Side-chain swaps in a nanobody modelled against Mycobacterium bovis LpqV

Target, the putative lipoprotein LpqV: CSRGGSSKAGRSSSVAGTLPAGVVGVSPAGVTTRVDAPAESTEEEYYQACHAARLWMDAQPGSGESLIEPYLAVVQASPSGVAGSWHIRWAALTPARQAAVIVAARAAANAECG

Starting nanobody (VHH): EVQLVESGGGLVKPGGSLRLSCAASGFTFSNSFMFWFRQAPGKEREFVSAIDKDGSTYYADSVKGRFTISRDNAKNSLYLQMNSLRAEDTAVYYCVTNQYVLKPPNYYWGQGTLVTVSS

Predicted starting complex, target first:
Amino acid sequence: CSRGGSSKAGRSSSVAGTLPAGVVGVSPAGVTTRVDAPAESTEEEYYQACHAARLWMDAQPGSGESLIEPYLAVVQASPSGVAGSWHIRWAALTPARQAAVIVAARAAANAECG
Amino acid sequence: EVQLVESGGGLVKPGGSLRLSCAASGFTFSNSFMFWFRQAPGKEREFVSAIDKDGSTYYADSVKGRFTISRDNAKNSLYLQMNSLRAEDTAVYYCVTNQYVLKPPNYYWGQGTLVTVSS
């Protein structure tokens, strides 16, 4: 699900909110749901991210893929990060680690944390 | 410009109730995720509840069953009904939204409203 990308667009210009085409996918509600970077995490980081996402999802009504976007919305809104982002706020994660959080969230939604 | 103004905080006894409101302007309220976060003294800000544009609601496990988030798109307002309040609910409560299509894209926070739960 993850491919190469950048956490910030327009590197020579500090224009927040500008997304390079094909670098990230953003939902209509403004939630980043895809980062075009190879996902990168250790096995332990993946386990933590996936199971934290699963725990959050189990507390909610609904199931499956419908919980991916709302989970990611909470992760991205959380200024000190969440367990599923290794307690690092979204903007401080590298694109590869943002992609890993998204991959783990999708795995969690499909009950594939292993 | 995005503005979020919380109100309804106050002092309440344990077991009591409060209803928080957030008046929103400067963005298309009906298309946004809206959040409540809170910050207790000496702690980091933490997620409390969220509501999507279609009315789907999400809660931190610690408040599930006691708090109810709602929105009124006609009034551009977000609400948090807090029941069965406990001392650990004492915090400044913040209304939050994300706006990607506005420049700059950001998570926007209100100034907060203080809720104190004390005998």
């Amino acid at each position: 699900c993850s491919r190469g990308g950048s956490s910030k667009a327009g590197r020579s210009s500090s224009v927040a909110g500008t997304l390079p085409a094909g670098v990230v996918g953003v939902s209509p509600a403004g939630v980043t749901t895809r980062v075009d970077a190879p996902a990168e995490s250790t096995e332990e980081e993946y386990y933590q991210a996936c199971h934290a996402a699963r725990l959050w999802m189990d507390a909610q009504p609904g199931s499956g893929e419908s919980l991916i976007e709302p989970y990611l919305a909470v992760v991205q809104a959380s200024p000190s990060g969440v367990a599923g982002s290794w307690h690092i706020r979204w903007a401080a994660l590298t694109p590869a680690r943002q992609a890993a959080v998204i991959v783990a969230a999708r795995a969690a939604a499909n009950a594939e944390c292993g | 410009e995005v503005q979020l103004v919380e109100s309804g905080g106050g002092l309440v006894k344990p077991g009591g109730s409060l209803r928080l409101s957030c008046a929103a302007s400067g963005f298309t309220f009906s298309n946004s995720f809206m959040f409540w976060f809170r910050q207790a003294p000496g702690k980091e800000r933490e997620f409390v509840s969220a509501i999507d544009k279609d009315g789907s609601t999400y809660y931190a496990d610690s408040v599930k069953g006691r708090f109810t988030i709602s929105r009124d798109n006609a009034k551009n307002s977000l609400y948090l009904q807090m029941n069965s309040l406990r001392a650990e609910d004492t915090a400044v409560y913040y209304c939050v939204t994300n706006q990607y299509v506005l420049k700059p894209p950001n998570y926007y926070w209100g100034q907060g409203t203080l809720v104190t739960v004390s005998s």

The site comprised a helical surface of the target spanning W56 to A77, together with loop residues A29 to T32, Q60 and S78 to S80 and strand residues V24 and V26. The binder met it with all three CDRs and several framework residues. Both chains are numbered sequentially, without an antibody scheme.

All structures and outcomes came from computational prediction, and none from an assay. Each design was made from, and compared with, the best sequence so far (the baseline), initially the starting nanobody. Swaps always refer to the binder.

1. Y100I and Y107F changed two CDR3 tyrosines: Y100 had rested on target V26 and G30, and Y107 on target Q76 and A77. In this binder, the pair boosted predicted binding and became the baseline. I100 kept only the G30 contact, while F107 kept both partners. The hydroxyl at 107 therefore seemed dispensable, although the gain could not be assigned to either swap.

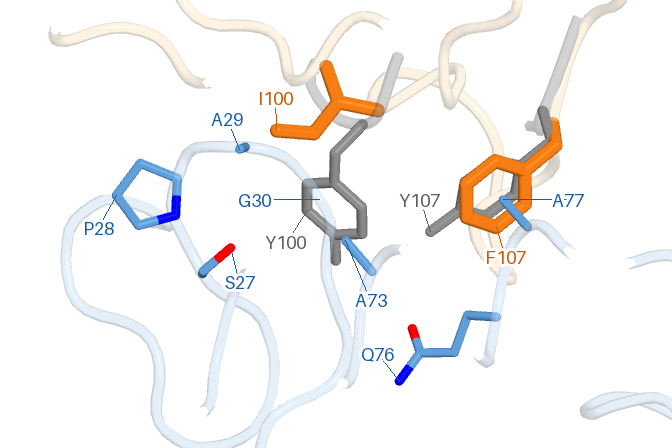
Y100I and Y107F beside target S27 to G30, A73, Q76 and A77, with old side chains gray, new ones orange and target residues blue. Throughout, dashed lines are the polar contacts of just the one model drawn; the text counts only contacts that most of the models share.

2. F33Y added a hydroxyl to a CDR1 ring that lay against target V31, E69, P70 and A73. The variant was predicted to bind more avidly than the baseline and replaced it. Y33 retained those contacts, reached target A29 and formed a hydrogen bond with target E69. Adding a polar bond while preserving the ring's packing probably accounted for the gain.

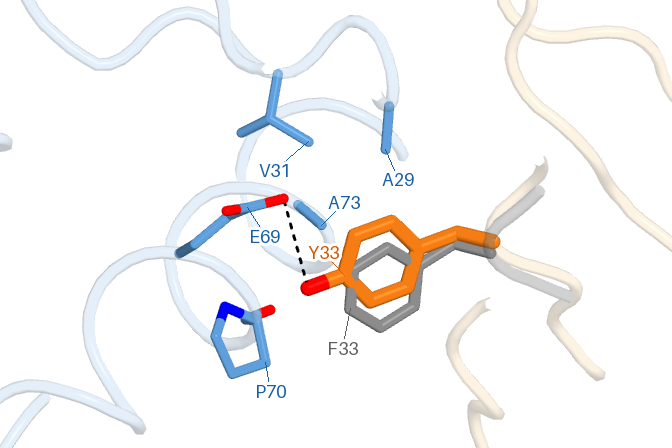
F33Y with target A29, V31, E69, P70 and A73.

3. N31D and Y33F both lay in CDR1, where N31 had grazed target A29 and Y33 had covered the patch around target P70 while bonding to E69. The prediction was a regression from the baseline, which was retained. D31 made no steady contact, and F33 touched only target P70 and A73. Loss of the hydrogen bond was a plausible cause, though the added negative charge may have contributed.

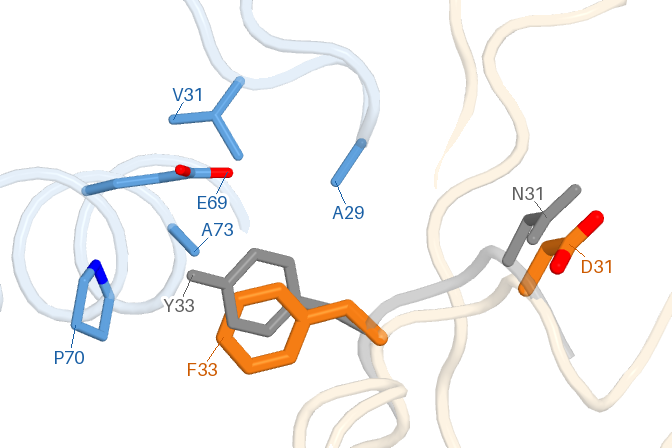
Y33F and N31D with target A29, V31, E69, P70 and A73.

4. Y33F was combined with S56N in CDR2 and I100V and P104L in CDR3. Y33 had bonded to target E69 and I100 had rested on target A29 and G30, while S56 and P104 had no steady partner. The combination slightly improved predicted binding, and all four swaps entered the baseline. F33 kept the ring's packing without the bond, V100 brushed target V26 and G30, and L104 brushed target V24. The other swaps presumably offset the missing hydroxyl, but the contacts did not show how.

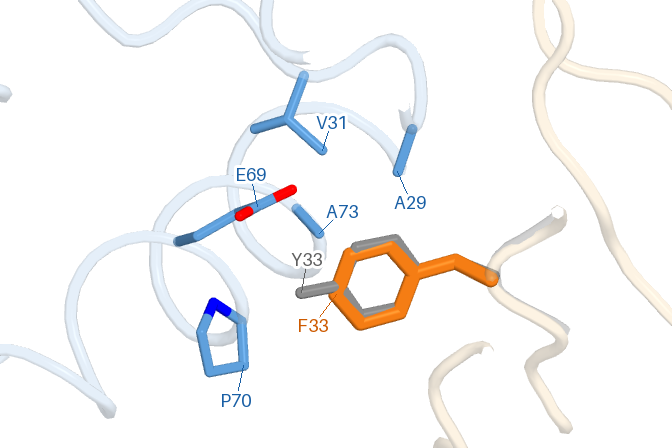
Y33F against target A29, V31, E69, P70 and A73.

5. Y59H altered a CDR2 residue whose backbone formed a hydrogen bond with target Q60. The swap did not appreciably alter predicted binding and was not kept. H59 made the same bond, which may explain the tolerance, since a main-chain interaction need not depend on the side chain. Binder F33 lost contact with target A29, V31 and E69 at no evident cost.

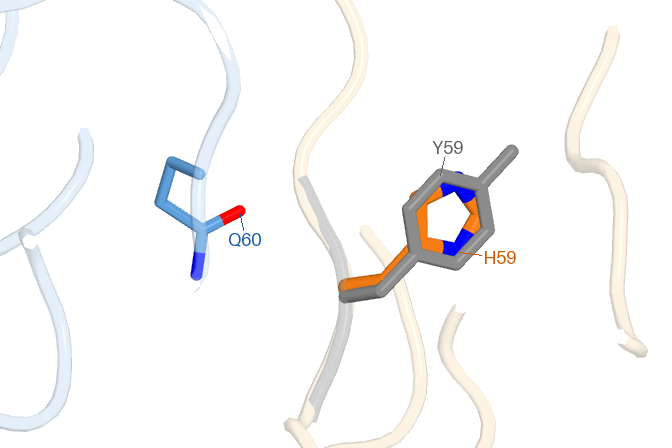
Y59H beside target Q60.

6. Y58M and K103M replaced a CDR2 ring seated against target W56, Q60, L67 and P70 and a CDR3 lysine that skimmed target V26. This variant was expected to bind far less avidly than the baseline and was dropped. It could not be placed reliably on the target, so its contacts were unknown. A flexible methionine may have been a poor substitute for the flat ring, although neither swap was isolated.

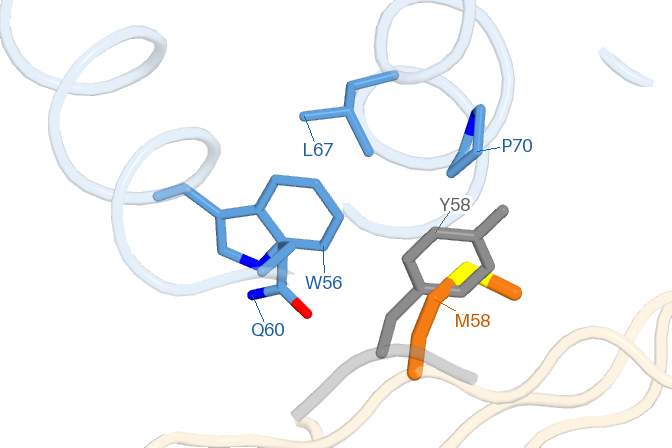
Y58M with target W56, Q60, L67 and P70.

7. N31K, F33D, N98Y and F107L spanned CDR1 and CDR3. N31 had grazed target A29, F33 had covered the patch around target P70, N98 had bonded to the backbone of target A29 and G30, and F107 had rested on target Q76 and A77. The computed result was a large regression, and the baseline stood. No dependable binding pose emerged. A carboxylate facing a mostly nonpolar patch beside target E69 was one possible cause among several.

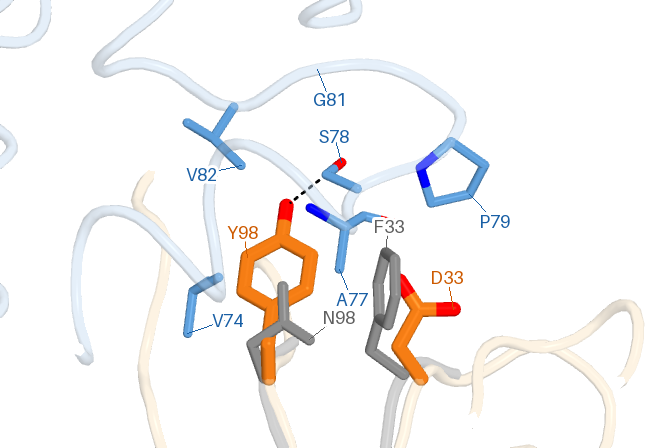
F33D and N98Y with target V74, A77, S78, P79, G81 and V82, the old binder superposed on the new pose.

8. Y58H alone changed the CDR2 ring that contacted target W56, Q60, L67 and P70. Its effect was to reduce predicted binding sharply, and it was discarded. H58 kept three partners and formed a hydrogen bond with Q60, but no longer reached L67. Binder framework residues E44, F47 and D61 also each lost a packing contact. The smaller, more polar ring probably fitted this largely hydrophobic surface less well, and the new bond did not compensate.

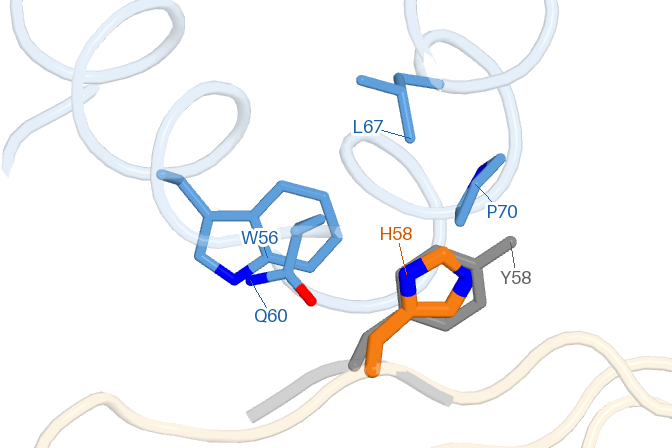
Y58H with target W56, Q60, L67 and P70.

9. K103W put a large aromatic group where the CDR3 lysine had only skimmed target V26. In this binder, the swap left predicted binding about the same and was not adopted. W103 lay against target P20, and binder E1 and V2 gained a salt bridge to target R11 and a backbone hydrogen bond to target S12, respectively. Binder D61 lost target A59. The added contacts, all outside the main site, apparently mattered little.

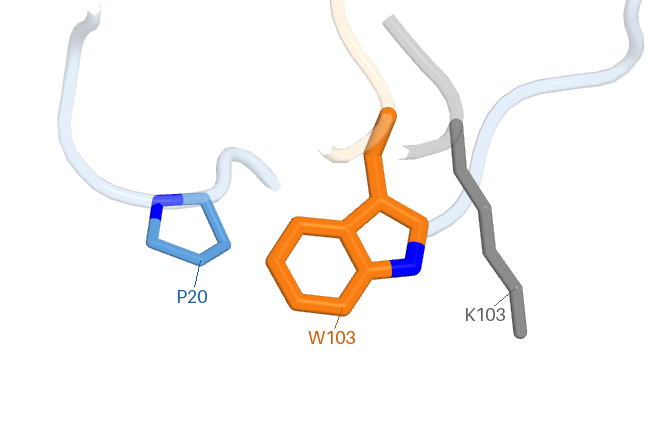
K103W with target P20, the old binder superposed on the new pose.

10. Q99N, V100I, L102G and L104V all fell in CDR3. Q99 and L102 had lacked steady partners, while V100 had brushed target V26 and G30, and L104 target V24. The variant was expected to bind about as well as the baseline, which stayed. I100 settled on target G30, and binder residues 102 to 105 met target G17, T18 or P20, while N99 remained free. This stretch seemed able to exchange contacts with little net effect.

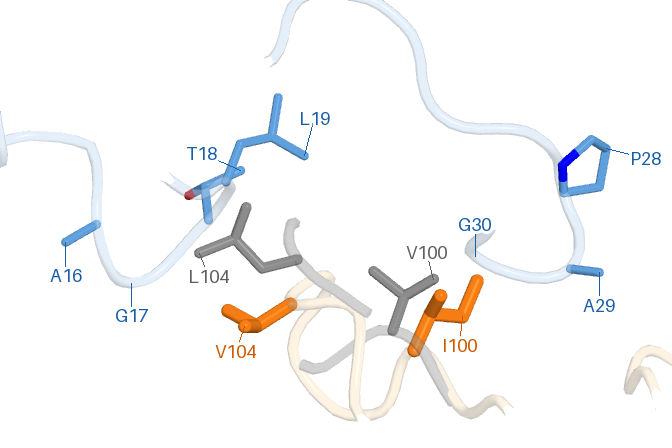
L104V and V100I with target A16 to L19 and P28 to G30.

11. Y58W and F107W enlarged two rings, the first set against target W56, Q60, L67 and P70 and the second against target Q76 and A77. The prediction was a step down from the baseline, so neither was kept. W58 lost L67, whereas W107 added target A73 and a hydrogen bond to the Q76 backbone. Binder F33 lost target E69, and binder F35 lost target V74 and A77. Extra bulk at either position may have disturbed the neighbouring rings' fit on the helix.

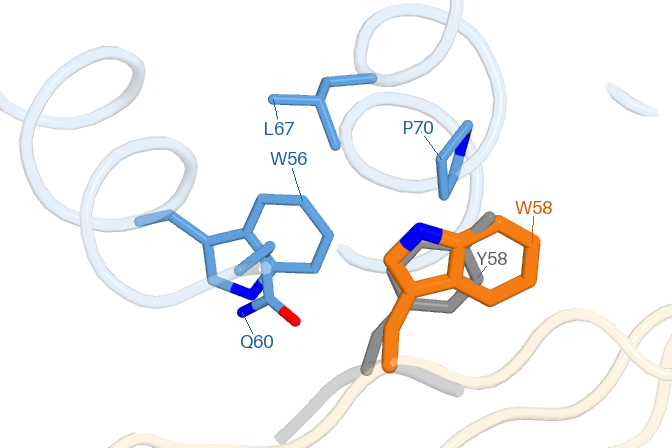
Y58W with target W56, Q60, L67 and P70.

12. F35I, Y58I, L104H and P105H involved all three CDRs. F35 had lain on target A73, V74 and A77, and Y58 on the patch around target W56. L104 had brushed target V24, and P105 target V26, G30, T32 and Q76. Together the swaps greatly reduced predicted binding and were set aside. The binder's placement was too uncertain to assign contacts. Replacing two broad rings with shorter, branched side chains was a likely, though unisolated, cause.

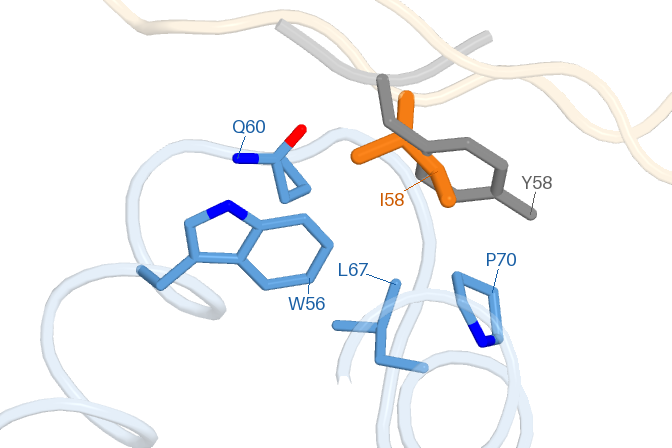
Y58I with target W56, Q60, L67 and P70.

13. K103I removed the charge from the CDR3 residue that skimmed target V26. The swap made essentially no difference to modelled binding, and the baseline was unchanged. I103 lightly touched target L19 and V26, the binder's N-terminus gained polar contacts with target R11 and S12, and binder D61 lost target A59. As with tryptophan, the result suggested that position 103 contributed little.

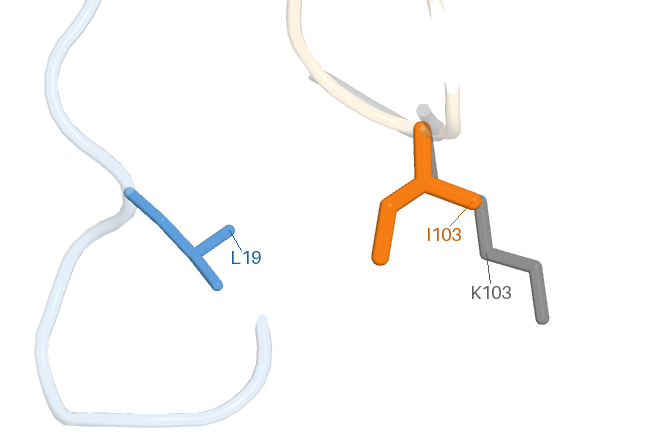
K103I with target L19, the old binder superposed on the new pose.

14. N98T, V100I, K103G and L104R varied CDR3. N98 had bonded to the backbone of target A29 and G30, and the others had made glancing contacts among target V24, V26 and G30. The variant was predicted to bind about as well as the baseline and was not carried forward. T98 kept the G30 bond, I100 rested on V26 and G30, and G103 still skimmed V26. R104 met V24 and bonded to the backbone of target G22. Small gains and losses may have cancelled.

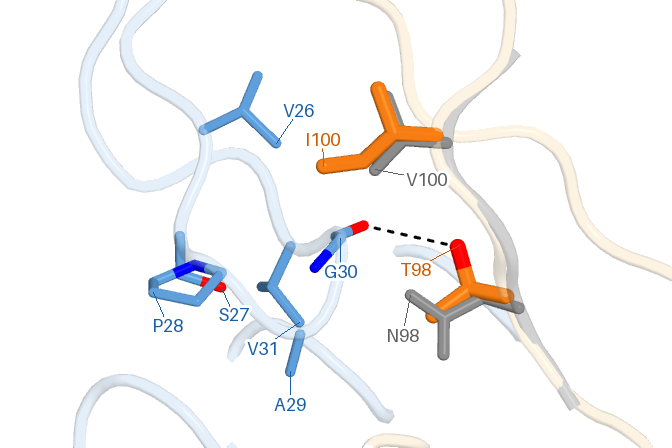
N98T and V100I with target V26 to V31.

15. Y58Q and L104Q placed glutamines where Y58 had contacted target W56, Q60, L67 and P70 and L104 had brushed target V24. The computed outcome was a large regression, leaving the baseline in place. Q58 missed L67, and Q104 grazed target T18 and P20. Binder F35 lost target V74 and A77, and binder F37 lost target S78. Because position 104 had tolerated other residues, loss of the ring at 58 was the likelier cause.

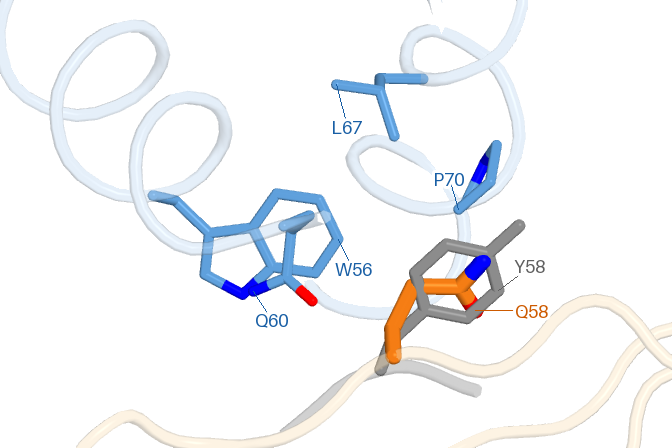
Y58Q with target W56, Q60, L67 and P70.

16. N31V and F33I put branched side chains into CDR1, where N31 had grazed target A29 and F33 had covered target A29, V31, E69, P70 and A73. Relative to the baseline, the pair reduced predicted binding and was not retained. The new valine had no steady partner, and I33 only just reached A29 and A73. Hydrophobicity alone seemed insufficient at 33 without the breadth of a ring, although N31V could have contributed.

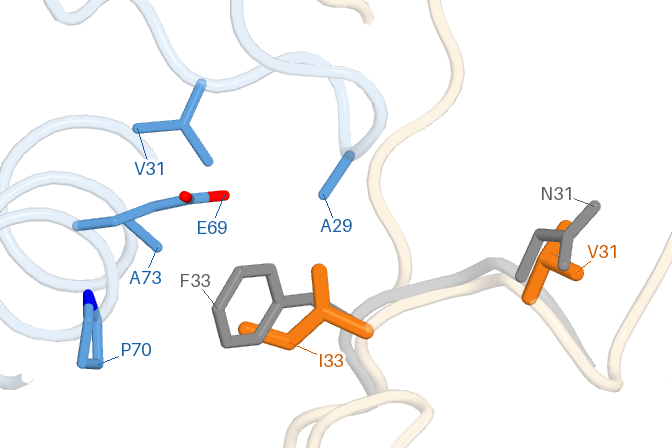
F33I and N31V with target A29, V31, E69, P70 and A73.

17. F33R alone replaced the ring on that same patch with a long, positively charged side chain. In this binder, the swap severely reduced predicted binding, and the baseline held. The complex had no trustworthy pose, so there was no evidence of a salt bridge to target E69. The mostly nonpolar patch probably accommodated a charged group poorly.

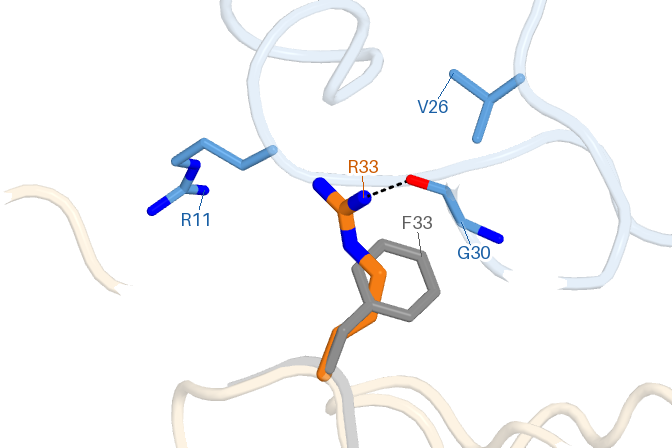
F33R with target R11, V26 and G30, the old binder superposed on the new pose.

18. F35W, Y59H, V100L and P105H were made together. F35 had lain on target A73, V74 and A77, the Y59 backbone had bonded to target Q60, and V100 and P105 had made light contacts around target V26 and G30. The variant was expected to bind far less avidly than the baseline and was dropped. Its position on the target was unresolved. Y59H alone had been neutral, so crowding by W35 or loss of the loop-restraining proline seemed more likely causes.

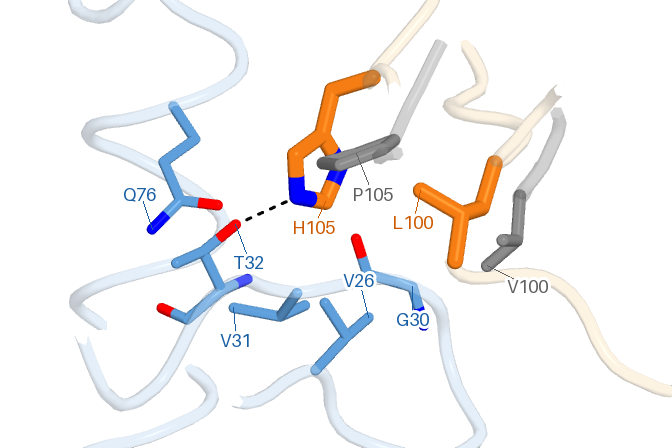
P105H and V100L with target V26, G30, V31, T32 and Q76.

The best design overall was design 4: EVQLVESGGGLVKPGGSLRLSCAASGFTFSNSFMFWFRQAPGKEREFVSAIDKDGNTYYADSVKGRFTISRDNAKNSLYLQMNSLRAEDTAVYYCVTNQVVLKLPNFYWGQGTLVTVSS

It differed from the start by S56N, Y100V, P104L and Y107F. It was predicted to bind far better than the start, and its interface was modelled with confidence.

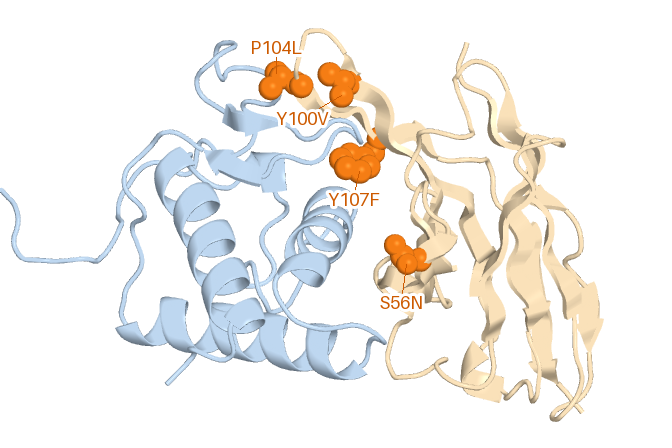
The whole final complex, with the target pale blue, the binder pale orange and side chains that differ from the start as orange spheres.

The predictions favored aromatic rings laid across the target's helical surface. The clearest preference was for tyrosine at binder position 58, against target W56, Q60, L67 and P70. Every design that replaced it fared worse, and none with interpretable contacts reached L67 from that position. Position 33 favored phenylalanine or tyrosine. Tyrosine, which bonded to target E69, won the only isolated comparison but was not tried in the final background. F35 on target A73, V74 and A77 appeared worth preserving, although it was changed only alongside other residues, and phenylalanine suited position 107 on target Q76 and A77.

Around those rings, the favored design kept hydrogen bonds from N98 and the Y59 backbone, along with framework contacts from F37, E44, R45, F47, D61, K64 and W109. Valine or isoleucine served at 100, and positions 99 and 102 to 104 accepted varied residues, with extra peripheral contacts bringing no clear predicted gain. The predictions disfavored charged or aliphatic residues at 33, smaller or more flexible ones at 58, paired tryptophans at 58 and 107, and designs that replaced both F35 and P105.